The binder covers a patch on a HIT family protein where loops and nearby helices present nonpolar side chains, with acidic and basic residues alongside. The structures and outcomes described here are computed rather than measured, so real binding may differ.

The target sequence: MTVFSKIIKGEIPGYKIAEDDHFYAFLDVFPLVPGHTLVIPKYEVDKFLDMKDDYLSKVLLFAKPIAQAIERAFPCNRVGLSVVGLEVPHAHLHLVPLNTMNDINFTRGKMNRTPDELKADQEKILKELNKH

The starting minibinder, 93 residues long: GISFFELLVEEAKKFSERNGVSEEEFEEIVKELEKNEGNKRSLLDIIMKFIEKNGGSDDGISTFREIFYYLVDSGDEELLAYFQELAQKIFNQ

Predicted complex (target, then binder):
């Protein structure tokens, strides 16, 4: 069972952004920039492209309003989307607020954020999601 | 749930498999963790040094996520702060 599955099940605390029948969204606790959010399927699959077609066809529609909320919540030019998948064997889509190419640097760009800072980031995104 | 010691032994095993750490070096870190089982700060010092020494291009972020979530869930704020100080040294490139 992956750490992401434990978060979905509520066995460990996460910084939840959104959820539907197929997907769960939450903050990366070692983000590249403030607001960096992960979108995952609610079942374990390692490689993103091994996701069931039913899930794969829906994931970007789930992610779109979340990315729009992030863009409003954080000063950024746009939200970048990325699939990598080398760190955790649970398919995940990265939603990253971007201003420069350096903002999406998975090898050396990770930052440390306290629980209070993550809570504040979460609240900013949730506020934007709830405006509609 | 598992103890903090058990978590770190599991994480050391996963990290070793991922990075091709020798069986001898893995056995040495398990023994060092065992010797320090009652001292959570020492356990963190041991695992962080192991990651730094043996990671190469693997910055240990998968292990750091497991530790972060465990410490948040346990409510041990002082140990979490100590862990984040150690992690910050690794993130400063």
């Amino acid at each position: 069972m992956t750490v992401f599955s434990k978060i979905i099940k509520g066995e460990i605390p996460g910084y939840k952004i959104a959820e539907d029948d197929h997907f769960y969204a939450f903050l990366d606790v070692f983000p590249l920039v403030p607001g960096h959010t992960l979108v995952i399927p609610k079942y374990e699959v390692d490689k993103f492209l091994d996701m069931k077609d039913d899930y794969l066809s829906k994931v970007l529609l789930f992610a779109k309003p979340i990315a729009q909320a992030i863009e409003r919540a954080f000063p950024c030019n746009r939200v970048g989307l990325s699939v990598v998948g080398l760190e955790v064997p649970h398919a995940h889509l990265h939603l990253v607020p971007l201003n420069t190419m350096n903002d999406i640097n998975f090898t050396r760009g990770k930052m440390n954020r306290t629980p209070d800072e993550l809570k504040a980031d979460q609240e900013k995104i949730l506020k934007e999601l709830n405006k509609h | 749930g598992i103890s903090f010691f058990e978590l770190l032994v599991e994480e050391a095993k996963k990290f070793s498999e991922r990075n091709g750490v020798s069986e001898e070096e893995f056995e040495e870190i398990v023994k060092e963790l065992e010797k320090n089982e009652g001292n959570k700060r020492s356990l963190l010092d041991i695992i962080m040094k192991f990651i730094e020494k043996n990671g190469g291009s693997d910055d240990g972020i998968s292990t750091f996520r497991e530790i972060f979530y465990y410490l948040v869930d346990s409510g041990d704020e002082e140990l979490l702060a100590y862990f984040q100080e150690l992690a910050q040294k690794i993130f400063n490139q």

Each mutant is made from the template, the best design so far. Substitutions are always in the binder, and three-letter names denote target residues unless marked otherwise.

Leucine 80, in binder helix 5, rests against Pro115. Is the leucine 80 to tyrosine mutant predicted to be the better binder?

No, it is predicted to be far worse. The mutant cannot be placed reliably on the target, so its contacts are unknown. A large ring with a hydroxyl may fit poorly here.

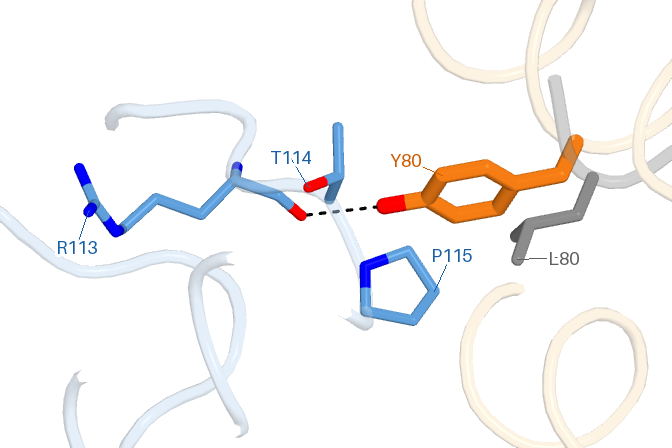
Leucine 80 (gray) to tyrosine (orange), with target Arg113, Thr114 and Pro115 in blue. Only one of the repeated predictions is pictured each time, with dashes for its possible hydrogen bonds; the description keeps to bonds found in a majority of the models.

Phenylalanine 64, in helix 4, touches Phe30. Which describes phenylalanine 64 to leucine: better, worse or a tie?

A predicted tie, so the template stays. Leucine still meets Phe30, though binder Val72 loses Pro13. Another nonpolar side chain seems adequate in this template.

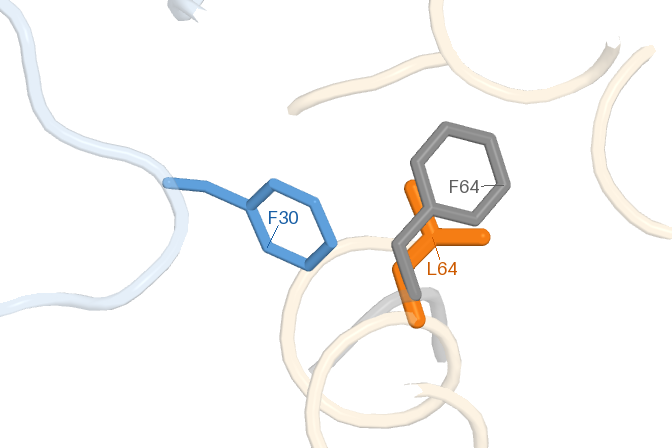
Phenylalanine 64 to leucine, with target Phe30.

Phenylalanine 91, in helix 5, lies against Phe30, Met111 and Asn112. Does binding drop on changing phenylalanine 91 to leucine?

No, predicted binding climbs, and this mutant becomes the template. Leucine keeps Phe30 and Asn112 but not Met111, and binder Arg65 loses Phe30. The smaller side chain may sit more comfortably, though the contacts do not explain the gain.

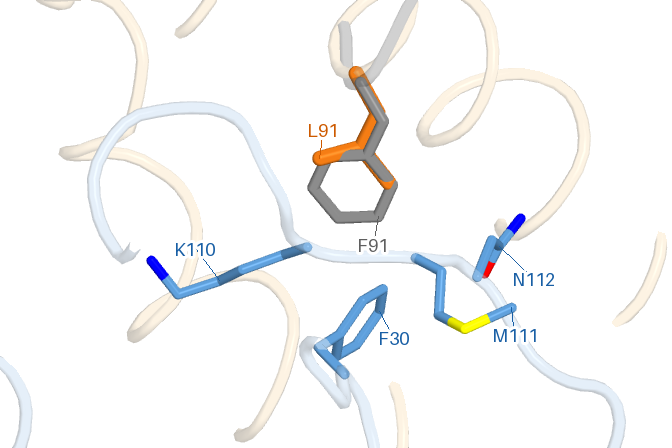
Phenylalanine 91 to leucine, with target Phe30, Lys110, Met111 and Asn112.

Phenylalanine 64 to tyrosine adds a hydroxyl to a ring that touches Phe30. Does this mutant bind less or more avidly than the template?

Less avidly, by prediction. Tyrosine retains Phe30 and binder Gln84 gains Thr114, but binder Gln88 loses its hydrogen bond to Asn112. The hydroxyl is probably unwelcome in nonpolar surroundings.

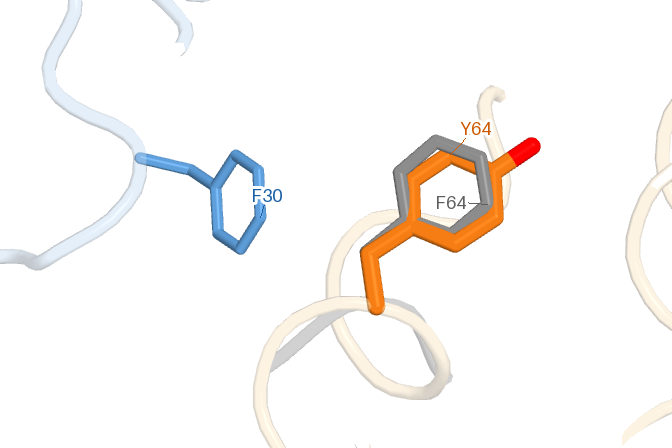
Phenylalanine 64 to tyrosine, with target Phe30.

Isoleucine 61, in helix 4, contacts Phe30, Glu87 and Lys110. Would the isoleucine 61 to proline mutant bind less well than the template?

Yes, it is expected to bind less well. Proline keeps only Lys110, and binder Val72 loses Pro13, although binder Arg65 gains Val29 and Phe30, including a hydrogen bond to the latter's backbone. Proline likely lacks isoleucine's reach and may disturb the helix.

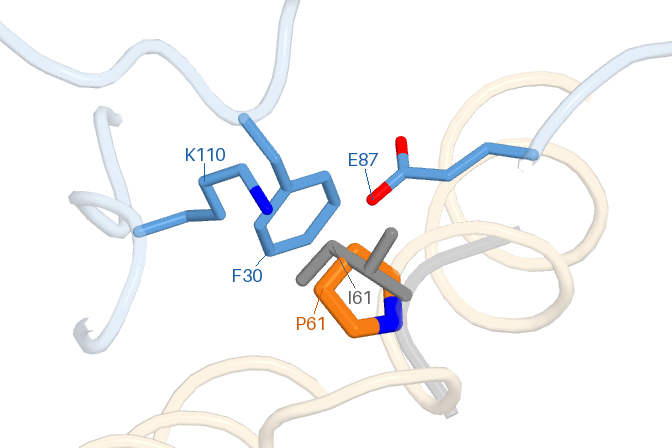
Isoleucine 61 to proline, with target Phe30, Glu87 and Lys110.

Leucine 80 to phenylalanine replaces the side chain resting on Pro115. Is this mutant predicted to be the better binder?

No, it is predicted to be worse. The ring still meets Pro115; elsewhere, binder Asp58 gains a salt bridge to Lys110, binder Arg65 gains Val29, and binder Val72 loses Pro13. Both aromatic substitutions at position 80 fare poorly, which suggests limited room.

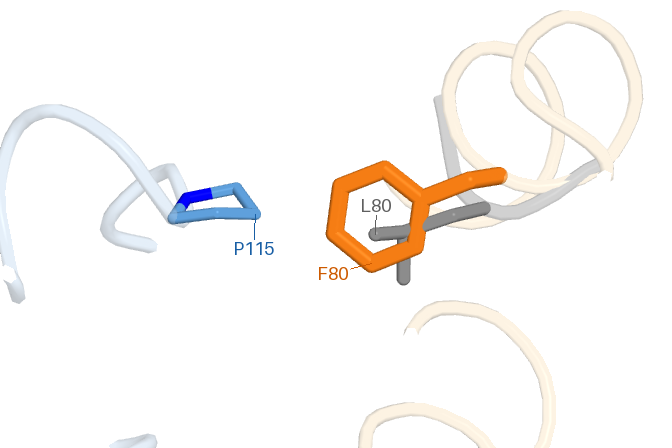
Leucine 80 to phenylalanine, with target Pro115.

Phenylalanine 64 to aspartate exchanges a ring touching Phe30 for a short acid. Is that better, worse or a tie?

Far worse, in the prediction. Aspartate still contacts Phe30, but binder Ile61, Phe68 and Val72 lose Phe30, Pro115 and Pro13, respectively. Binder Glu66 gains a salt bridge to Lys6, and binder Asn92 reaches Gly109. Stripping water from a charge beside Phe30 is probably costly.

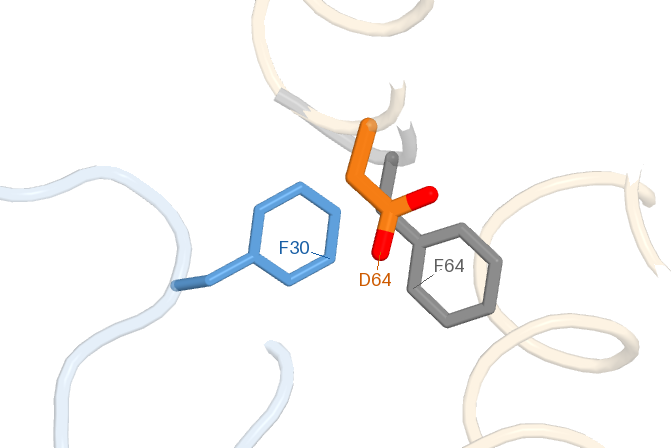
Phenylalanine 64 to aspartate, with target Phe30.

Arginine 65, in helix 4, forms salt bridges with Asp28 and Glu87. Does binding drop on changing arginine 65 to tyrosine?

No, computed binding climbs, and the substitution joins leucine 91 in the template. Tyrosine lies against Val3, Phe4, Asp28, Val29, Phe30 and Val88, and hydrogen bonds to Asp28. Binder Glu66 pairs with Lys6, which also comes near the like charge of binder Lys14, while some contacts with Pro13 and Pro115 go. The ring seems to fill a largely nonpolar hollow while its hydroxyl satisfies the acid.

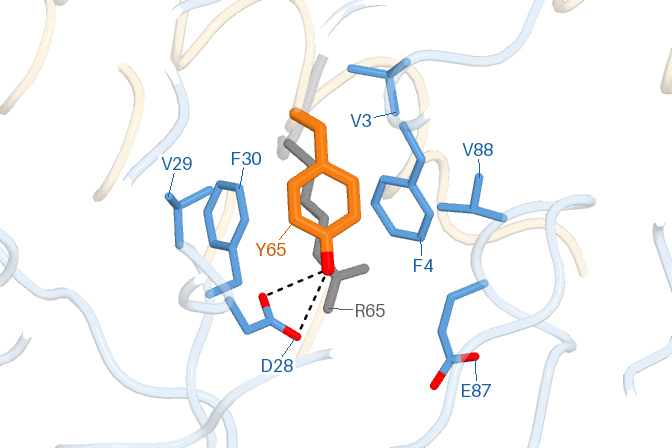
Arginine 65 to tyrosine, with target Val3, Phe4, Asp28, Val29, Phe30, Glu87 and Val88.

Phenylalanine 64 still touches Phe30 in this template. Does the phenylalanine 64 to leucine mutant bind less or more avidly?

Less avidly, as modelled. Leucine holds Phe30, but binder Tyr69, Gln88 and Asn92 lose packing with Gly14, Asn112 and Arg108, respectively. The same substitution ties earlier, so its effect apparently depends on the surrounding side chains.

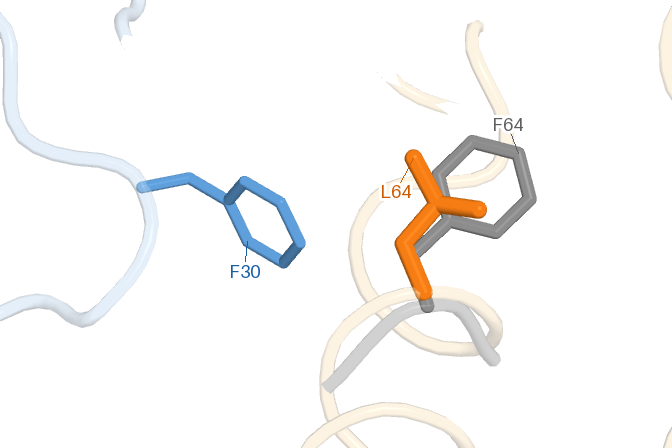
Phenylalanine 64 to leucine, beside target Phe30.

Glutamate 37, in a binder loop, has no lasting contact with the target. Would the glutamate 37 to lysine mutant bind less well?

No, it is expected to bind about as well, and is not kept. Lysine finds no steady partner either, so the charge reversal is probably too remote to matter.

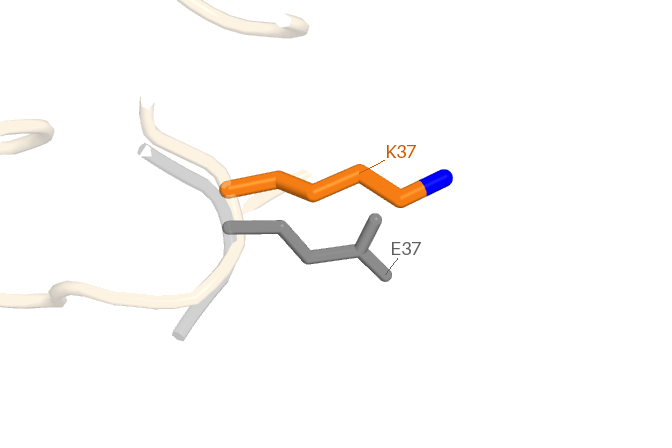
Glutamate 37 to lysine, with no target residue near enough to draw.

Isoleucine 29, in helix 2, makes no consistent target contact. Is the isoleucine 29 to leucine mutant predicted to be the better binder?

No, it is predicted to be comparable, and the template stands. Leucine also stays clear of the target and presumably serves the fold similarly.

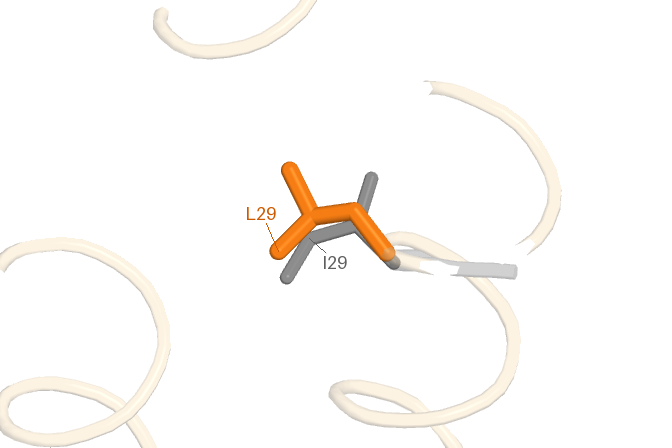
Isoleucine 29 to leucine, with no target residue nearby.

Phenylalanine 64 to tyrosine alters the ring against Phe30, now with binder Tyr65 next door. Better, worse or a tie?

Worse, according to the prediction. Tyrosine keeps Phe30, and no change in contacts accounts for the decline. A penalty in both templates again suggests that polarity is disfavored here.

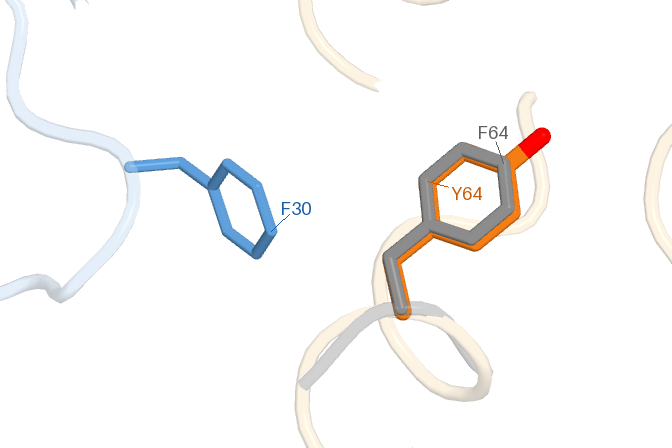
Phenylalanine 64 to tyrosine, beside target Phe30.

Glutamate 85, in helix 5, only grazes Asn112. Does binding drop on changing glutamate 85 to lysine?

No, predicted binding holds steady, and the template is unchanged. Lysine brushes Asn112 just as lightly, so either charge seems acceptable at this edge.

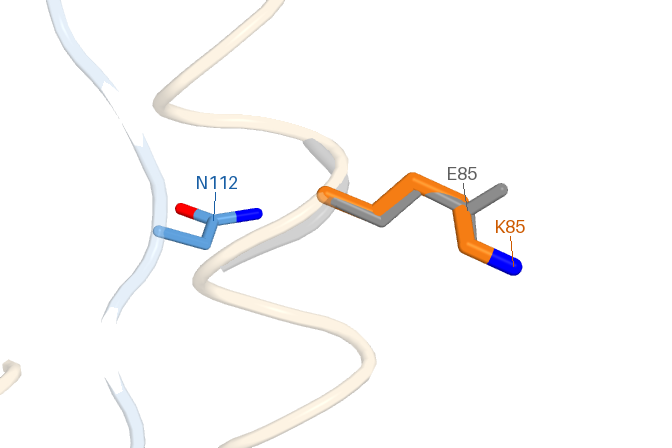
Glutamate 85 to lysine, with target Asn112.

Tyrosine 69, in helix 4, spans Ile7, Ile12, Gly14 and Val29. Does the tyrosine 69 to leucine mutant bind less or more avidly?

Less avidly, by prediction. Leucine reaches only Ile7 and Ile12. Binder Ile61 loses Phe30 and binder Tyr65 loses packing with Asp28 and Val88, though binder Asp73 gains Pro13. The broad ring probably covers this patch better and helps seat its neighbors.

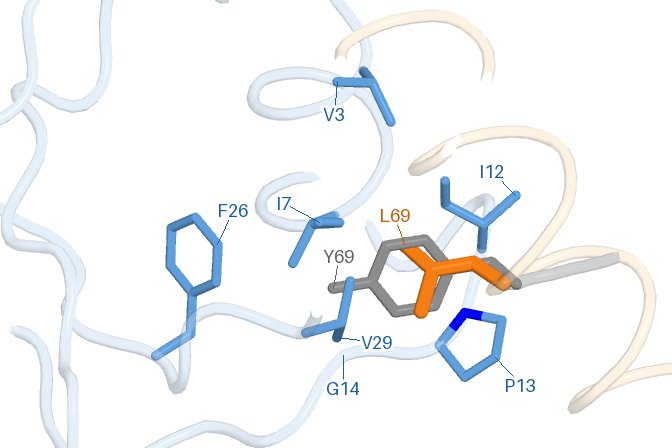
Tyrosine 69 to leucine, with target residues including Ile7, Ile12, Gly14 and Val29.

Asparagine 92, in helix 5, contacts Arg108 and Lys110 and hydrogen bonds to the Lys110 backbone. Would the asparagine 92 to leucine mutant bind less well?

Yes, it is expected to bind less well. Leucine merely skims both residues, and binder Tyr69 loses Gly14. The likely cost is the hydrogen bond, which a hydrocarbon side chain cannot make.

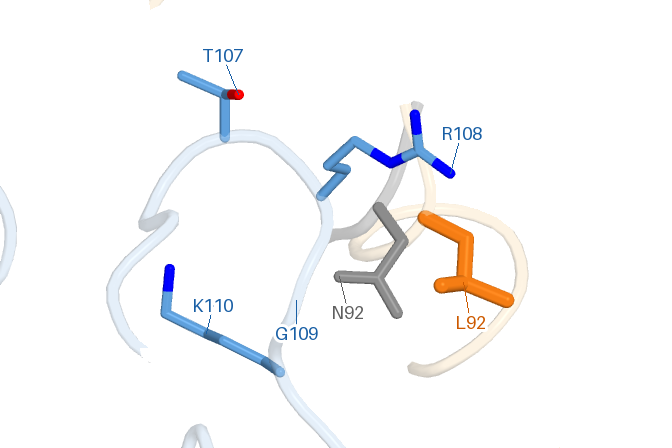
Asparagine 92 to leucine, with target Thr107, Arg108, Gly109 and Lys110.

Aspartate 73, in helix 4, has no stable target contact in this template. Is the aspartate 73 to glutamate mutant predicted to be the better binder?

No, it is predicted to be comparable, and is not adopted. The longer acid just reaches Pro13, apparently too lightly to help.

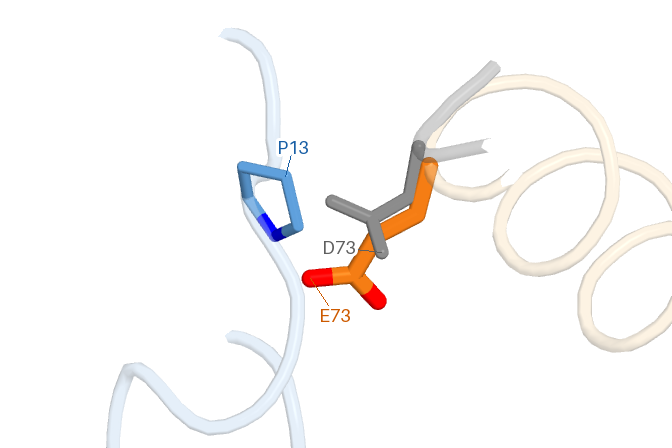
Aspartate 73 to glutamate, with target Pro13.

The best design overall combines phenylalanine 91 to leucine with arginine 65 to tyrosine. Its interface is modelled with confidence, and it is predicted to bind far better than the start.

Its sequence: GISFFELLVEEAKKFSERNGVSEEEFEEIVKELEKNEGNKRSLLDIIMKFIEKNGGSDDGISTFYEIFYYLVDSGDEELLAYFQELAQKILNQ

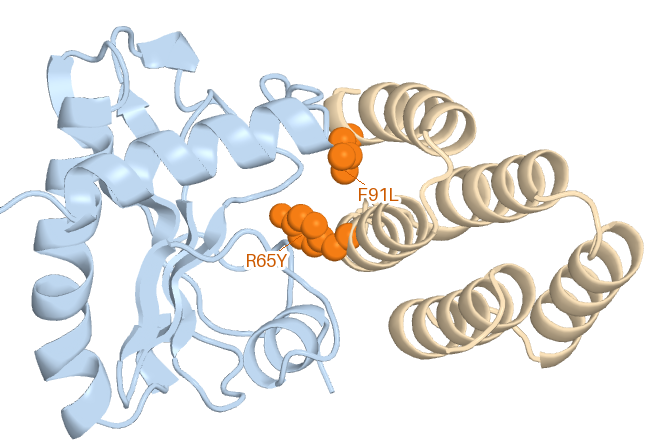
The final complex, with the target pale blue, the binder pale orange, and the substituted binder residues Tyr65 and Leu91 as orange spheres.

The predictions favor a binder whose helices 4 and 5 surround target Phe30 with largely nonpolar side chains: binder Ile61, Phe64, Tyr65, Phe68, Phe83, Ala87 and Leu91, although positions 68, 83 and 87 are never varied. In the binder, they prefer a tyrosine at 65 that both packs and hydrogen bonds to target Asp28, a broad ring at 69, leucine over phenylalanine at 80 and 91, and an asparagine at 92 that bonds to the backbone of target Lys110. They disfavor a hydroxyl or especially an acid at 64, proline at 61, aromatic bulk at 80, and, in the final template, leucine at 64, 69 or 92. The substitutions tried at binder positions 29, 37, 73 and 85, away from the interface or at its rim, make little predicted difference.